The starting design is a 113-residue nanobody, and modelling finds no reliable way for it to sit on its target, an archaeal small nuclear ribonucleoprotein. Every structure and outcome here is a prediction, with no binding experiment behind it.

Target sequence: MALRPFDLIHKSLNRVVTVKMKNGASFTGRMLSYDENLNLFLEDARELEVGGREFKSLVLKGGNIVCISPVE

Starting nanobody: QVQLQESGGGLVQPGGSLRLSCAASGTIFRFNFRGWYRQAPGKERELVASISFSGFAIYAESVEGRFTISRDNVKNTLYLQMNSLKPEDTAMYYCRDDISNSWGQGTQVTVSS

The predicted pose of the binder on its target:
């Protein structure tokens, strides 16, 4: 079976990822969903900067994402 | 606030089918993800299936090909058609709205002979 772009992101489903945003911010969280535009739903998310905020639920817009990296 | 009410759970034999429903009411945001999650005794809650407002569906590998998620945006109702049920599918099933971080009370699905 051929790999498709969504196959790679789908492997991170239910896993903790790091997401780097175009504005320089980075977040970690458990990725629970994505859509065709790579909008992401993260659970228990945290901003990685010093004093960063925590979010029980966070949606990140795909158009603002630079990259998505599995933490494990 | 979004209120979610699941229904359709029950006891079924292996190989059987069930259809879960989740009615949503209250202040409902558009462009949301809706999902079904499940939690078996002694295990962490896991995503079963998720669907975007536009109808883009994704599934956990353990259920792909057997379960179908759908949504009716006019009735604000989420569905999960579960076919070819296995004992491993036994769990409390929850509906979630992602933007509001709202959960239903859950509906029990038990697959046992």
């Amino acid at each position: 079976m051929a790999l498709r772009p969504f196959d790679l992101i789908h492997k991170s489903l239910n896993r903790v990822v790091t997401v780097k945003m175009k504005n320089g911010a980075s977040f970690t969280g458990r990725m629970l969903s994505y859509d065709e535009n790579l909008n992401l739903f993260l659970e228990d998310a945290r901003e990685l900067e010093v004093g960063g905020r925590e979010f029980k639920s966070l949606v990140l817009k795909g158009g603002n994402i630079v990259c998505i990296s599995p933490v494990e | 606030q979004v209120q979610l009410q699941e229904s359709g759970g029950g006891l079924v034999q292996p190989g059987g089918s069930l259809r879960l429903s989740c009615a949503a009411s209250g202040t409902i945001f558009r462009f949301n993800f809706r999902g079904w999650y499940r939690q078996a005794p002694g295990k962490e809650r896991e995503l079963v299936a998720s669907i975007s407002f536009s109808g883009f569906a994704i599934y956990a590998e353990s259920v792909e090909g057997r379960f179908t998620i759908s949504r009716d945006n006019v009735k604000n109702t989420l569905y999960l058609q579960m076919n070819s049920l296995k004992p491993e599918d036994t769990a409390m099933y929850y509906c979630r709205d992602d933007i509001s971080n709202s959960w239903g009370q859950g509906t029990q699905v038990t697959v046992s002979s």

Numbering runs sequentially along each chain, not by an antibody scheme. Each round makes one substitution in the incumbent, the best binder so far.

## Round 1: p.Phe56Pro

What does p.Phe56Pro do in CDR2, where the binder's phenylalanine has no assignable contacts?

The variant ranks lower, so the starting design stays. Its placement is still uncertain, leaving no contacts to explain the drop.

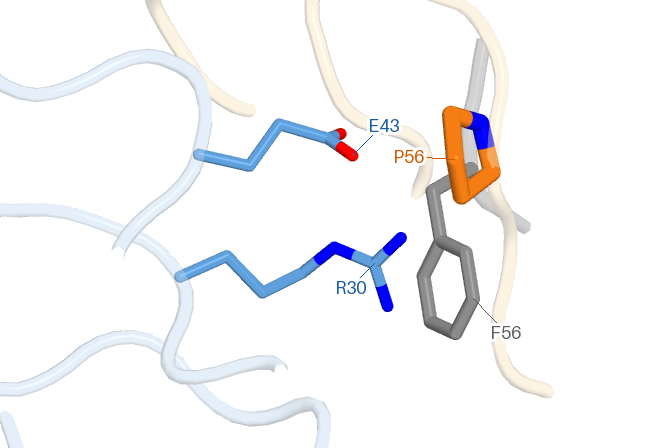
In this view of p.Phe56Pro, with the old binder laid onto the new pose, the old side chain is gray, the new one orange, and target Arg30 and Glu43 blue. Each close-up shows one of several predicted models, with close polar atoms joined by dashes; the text follows the consensus of the predictions, so the two can differ.

## Round 2: p.Arg96Ile

How does p.Arg96Ile fare, replacing a CDR3 arginine whose partners are unknown?

It is inferior by the score and is dropped. Neither design docks convincingly, so the cause remains open.

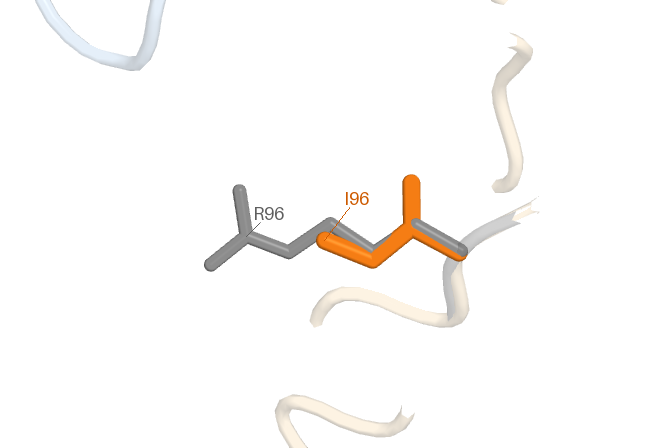
The p.Arg96Ile site appears with the old binder laid onto the new pose and no target residue near enough to draw.

## Round 3: p.Asn101Lys

What happens when p.Asn101Lys puts a positive charge in place of a CDR3 asparagine with no established contacts?

This design ranks far higher and becomes the incumbent. The nanobody now has a credible pose, although its Lys101 only grazes target Lys56 and Ser57. Such light contact does not explain so large a gain.

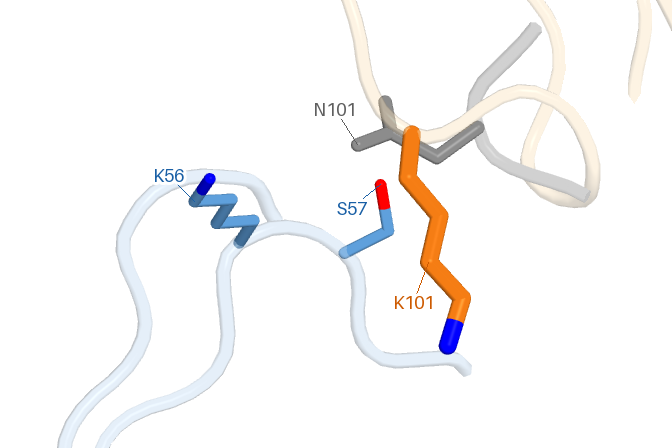
The p.Asn101Lys substitution is shown beside target Lys56 and Ser57.

## Round 4: p.Ile58His

Binder Ile58, in CDR2, rests against target Leu13, Ser33 and Tyr34. What comes of p.Ile58His?

The result is far inferior by the score, and the incumbent stays. The pose becomes unreliable, perhaps because a polar ring suits this largely hydrophobic patch poorly.

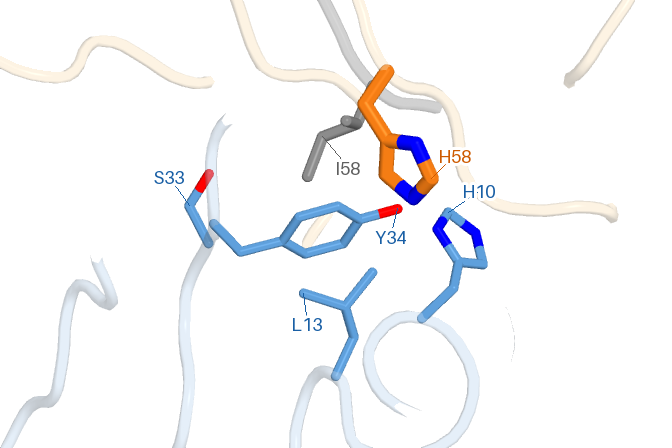
Laid onto the earlier pose, p.Ile58His appears with target His10, Leu13, Ser33 and Tyr34.

## Round 5: p.Phe56Arg

With binder Phe56 now lying against target Asp35 and Glu36, how does p.Phe56Arg compare?

It ranks far lower and has no dependable placement. Arginine could in principle pair with those acids, but the flat phenyl ring's fit seems to matter more than charge.

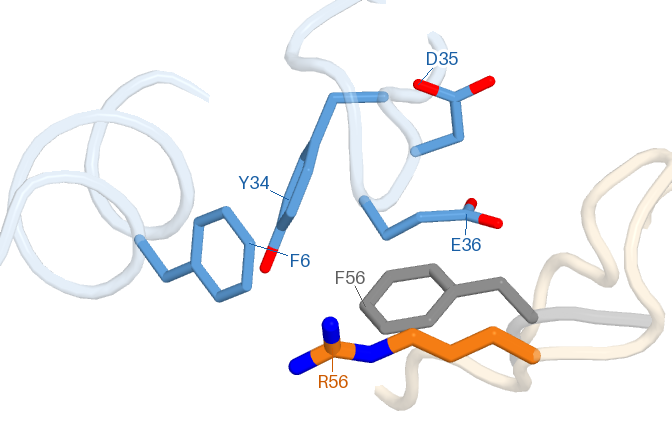
Target Phe6, Tyr34, Asp35 and Glu36 accompany p.Phe56Arg, overlaid on the earlier pose.

## Round 6: p.Ser52Arg

What about p.Ser52Arg, at a CDR2 serine that just brushes target Asp35 and Glu36?

By the score it is far inferior, and no trustworthy pose remains. There is probably too little room for arginine, however acidic the neighbours.

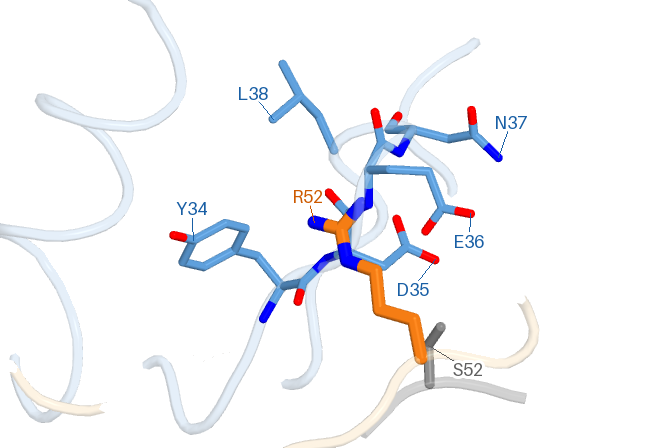
The p.Ser52Arg variant is laid onto the earlier pose beside target Tyr34 through Leu38.

## Round 7: p.Asp97Ile

In CDR3, binder Asp97 makes marginal contact with target Phe41 and Ser57. Where does p.Asp97Ile rank?

It ranks lower and is not kept. Binder Ile97 finds no steady partner. Elsewhere, binder Ser52 gains a hydrogen bond to target Glu36, and binder Phe56 gains packing against target Phe6 and Tyr34. However, binder Asn32 and Ile58 lose contact with target Val59 and Ser33 respectively, and binder Arg96 loses its salt bridge to target Glu43. Those losses may outweigh the gains.

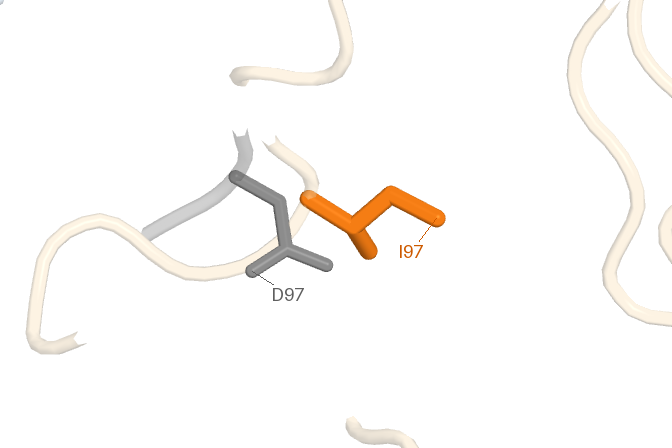
For p.Asp97Ile, the old binder is laid onto the new pose, with no target residue close enough to show.

## Round 8: p.Phe56Tyr

What is the effect of p.Phe56Tyr, which adds a hydroxyl to the ring resting on target Asp35 and Glu36?

The variant ranks far lower and cannot be placed with confidence. The hydroxyl may crowd the site or be costly to bury.

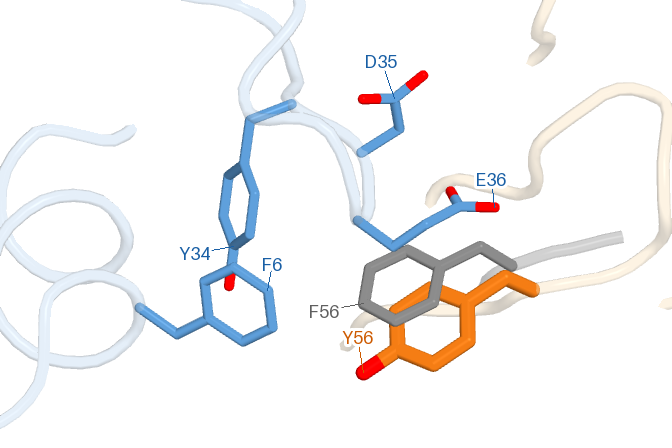
On the earlier pose, p.Phe56Tyr is drawn with target Phe6, Tyr34, Asp35 and Glu36.

## Round 9: p.Asp97Ser

How does p.Asp97Ser do, changing the aspartate that skims target Phe41 and Ser57?

It is superior by the score and becomes the incumbent, retaining p.Asn101Lys. Binder Ser97 touches the same pair just as lightly. Binder Phe56 now reaches target Phe6 and binder Lys101 settles against target Lys56, while binder Asn32 leaves target Val59. The benefit looks indirect: a small, neutral, polar residue may let the loop sit better than aspartate or isoleucine does.

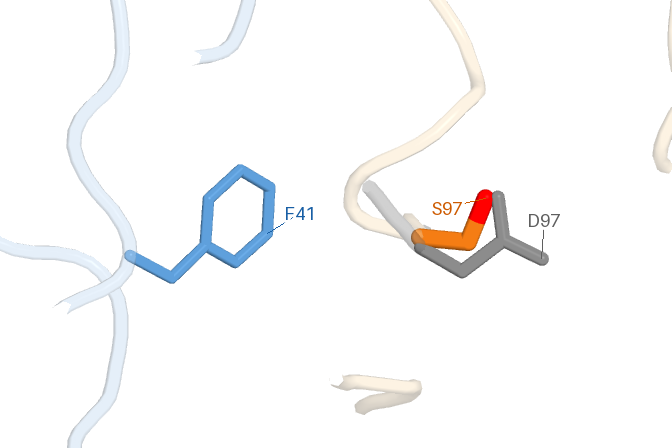
The p.Asp97Ser substitution is shown next to target Phe41.

## Round 10: p.Phe56Lys

The new incumbent's Phe56 lies against target Phe6, Asp35 and Glu36. What follows from p.Phe56Lys?

The design is far inferior by the score. The new lysine holds no lasting target contact, and binder Glu44 loses its salt bridge to target Arg30. A flexible cation apparently cannot replace the ring's packing.

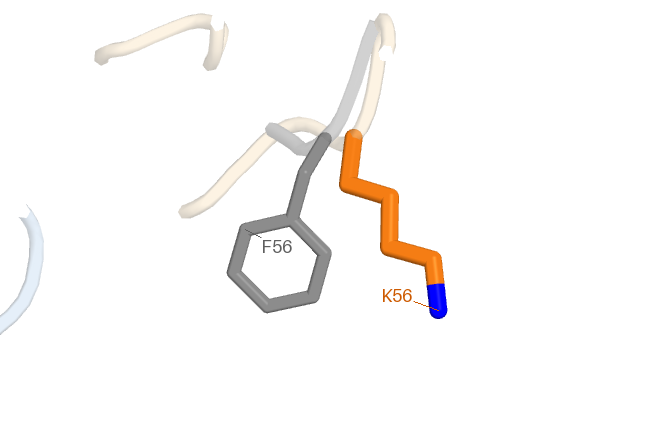
No target residue is near enough to draw around p.Phe56Lys, shown with the old binder laid onto the new pose.

## Round 11: p.Phe33Tyr

Binder Phe33, in CDR1, nestles among target Ser33, Tyr34, Asp35, Asn39, Leu40, Phe41 and Val59. How does p.Phe33Tyr rank?

It ranks far lower, and the docking becomes uncertain. So enclosed a site probably has no room for an added hydroxyl.

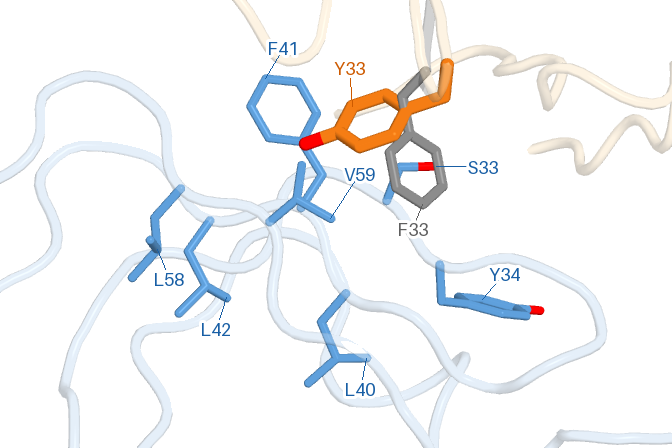
Overlaid on the earlier pose, p.Phe33Tyr appears among target residues including Ser33, Tyr34, Leu40, Phe41 and Val59.

## Round 12: p.Ser54Glu

What does p.Ser54Glu do where a CDR2 serine hydrogen-bonds to target Glu36?

It proves far inferior by the score, with no reliable pose. Replacing a hydrogen-bond donor with a carboxylate likely turns attraction to that glutamate into repulsion.

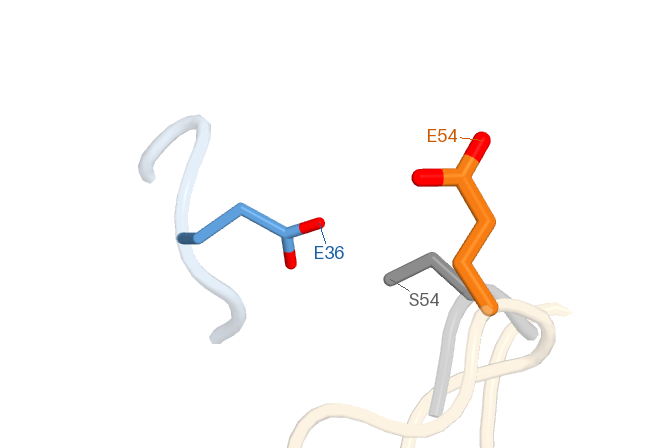
Target Glu36 is drawn beside p.Ser54Glu, laid onto the earlier pose.

## Round 13: p.Phe33Leu

What if p.Phe33Leu puts a smaller side chain into the pocket that includes target Tyr34, Phe41 and Val59?

The variant ranks far lower and lacks a settled position. Leucine is hydrophobic but presumably cannot fill the space as a flat ring does. Together with the tyrosine result, this suggests a close fit to phenylalanine.

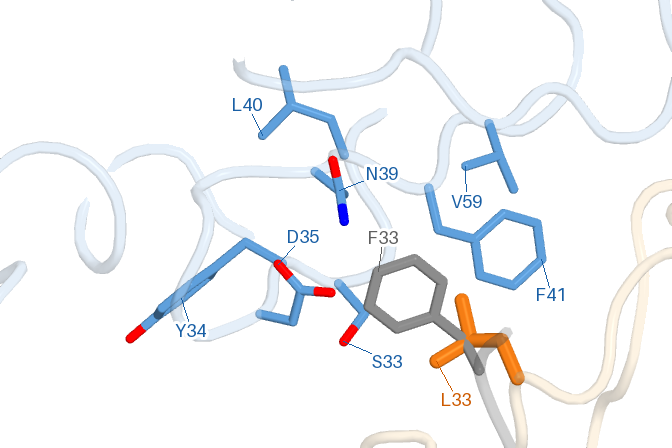
On the earlier pose, p.Phe33Leu is shown with target Ser33 to Asp35, Asn39 to Phe41, and Val59.

## Round 14: p.Ile58Phe

In the incumbent, binder Ile58 contacts target Leu13 and Tyr34. How does p.Ile58Phe compare?

By the score, phenylalanine is far inferior, and the pose is no longer credible. Hydrophobicity alone seems insufficient here, and isoleucine's compact, branched shape may be what fits.

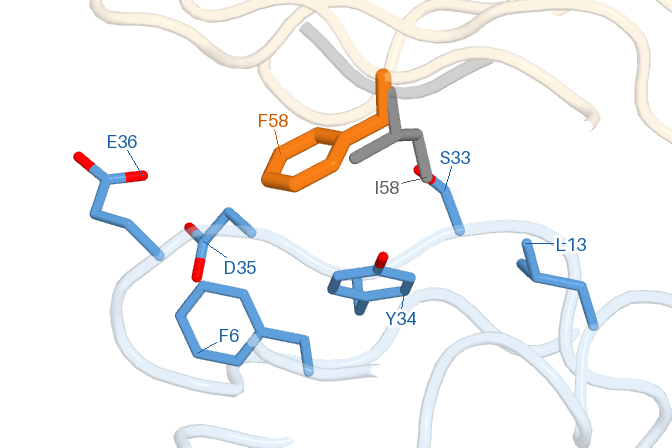
The p.Ile58Phe variant is laid onto the earlier pose near target Phe6, Leu13 and Ser33 to Glu36.

## Round 15: p.Ile58Trp

What results from p.Ile58Trp at that same contact with target Leu13 and Tyr34?

It ranks far lower, again without a dependable placement. Three different ring side chains now give the same result, which points to a limit on bulk or shape.

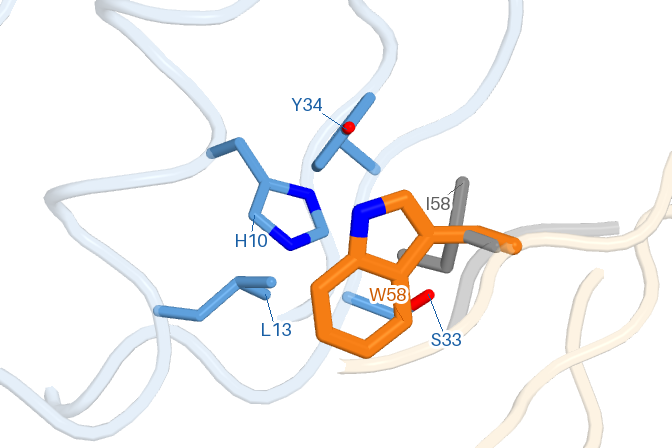
Target His10, Leu13, Ser33 and Tyr34 appear with p.Ile58Trp, overlaid on the earlier pose.

## Round 16: p.Phe56Val

How does p.Phe56Val fare, shortening the side chain that meets target Phe6, Asp35 and Glu36?

It is far inferior by the score, so the incumbent stands. The valine makes no consistent target contact and the nanobody shifts. Binder Arg96 loses its hydrogen bond to the backbone of target Lys56, and binder Lys101 loses its packing on that residue. Valine is probably too short to anchor CDR2, with effects that reach CDR3.

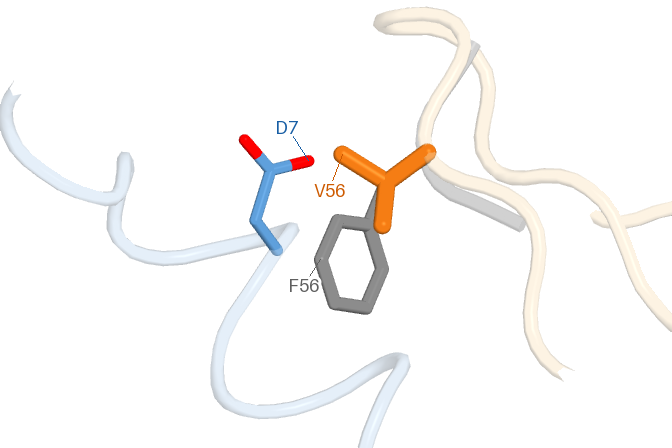
The p.Phe56Val site is shown with target Asp7, the old binder laid onto the new pose.

## What does this target want from a binder?

The best design comes from round 9. It carries p.Asp97Ser and p.Asn101Lys, ranks far higher than the start, and has a confidently predicted interface.

Final nanobody: QVQLQESGGGLVQPGGSLRLSCAASGTIFRFNFRGWYRQAPGKERELVASISFSGFAIYAESVEGRFTISRDNVKNTLYLQMNSLKPEDTAMYYCRSDISKSWGQGTQVTVSS

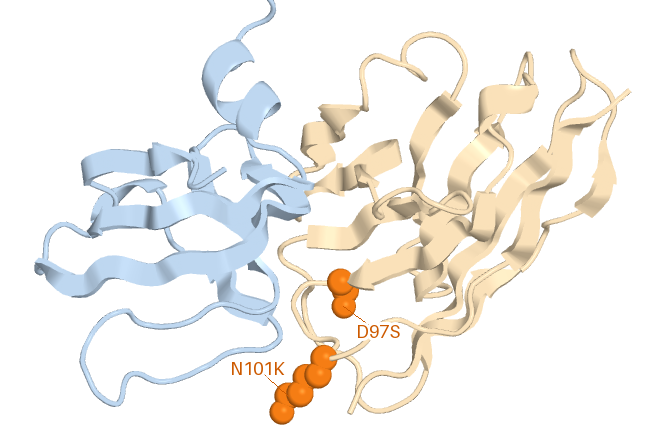
The final complex shows the target in pale blue and the binder in pale orange, with the side chains from p.Asp97Ser and p.Asn101Lys as orange spheres.

The predictions favor three closely fitted hydrophobic residues on the binder: Phe33 in the pocket by target Phe41 and Val59, Phe56 against target Phe6, Asp35 and Glu36, and Ile58 on target Leu13 and Tyr34. Near target Glu36, they favor small serines at binder positions 52 and 54, the latter supplying a hydrogen bond.

Around this core, binder Arg96 and Glu44 form modelled salt bridges with target Glu43 and Arg30 respectively. Binder Tyr37 and Trp103 cover target Leu32, though no round tests the framework contacts. In CDR3, the predictions prefer lysine at 101 and serine at 97, so lightly touching positions deserve attention too.

On the binder, they argue against changing either core phenylalanine, even to tyrosine, and against rings at 58, arginine at 52, glutamate at 54, and isoleucine at 96 or 97. Adding a positive charge opposite target Asp35 and Glu36 ranks far lower each time it is tried, which suggests that this patch rewards shape more than charge pairing.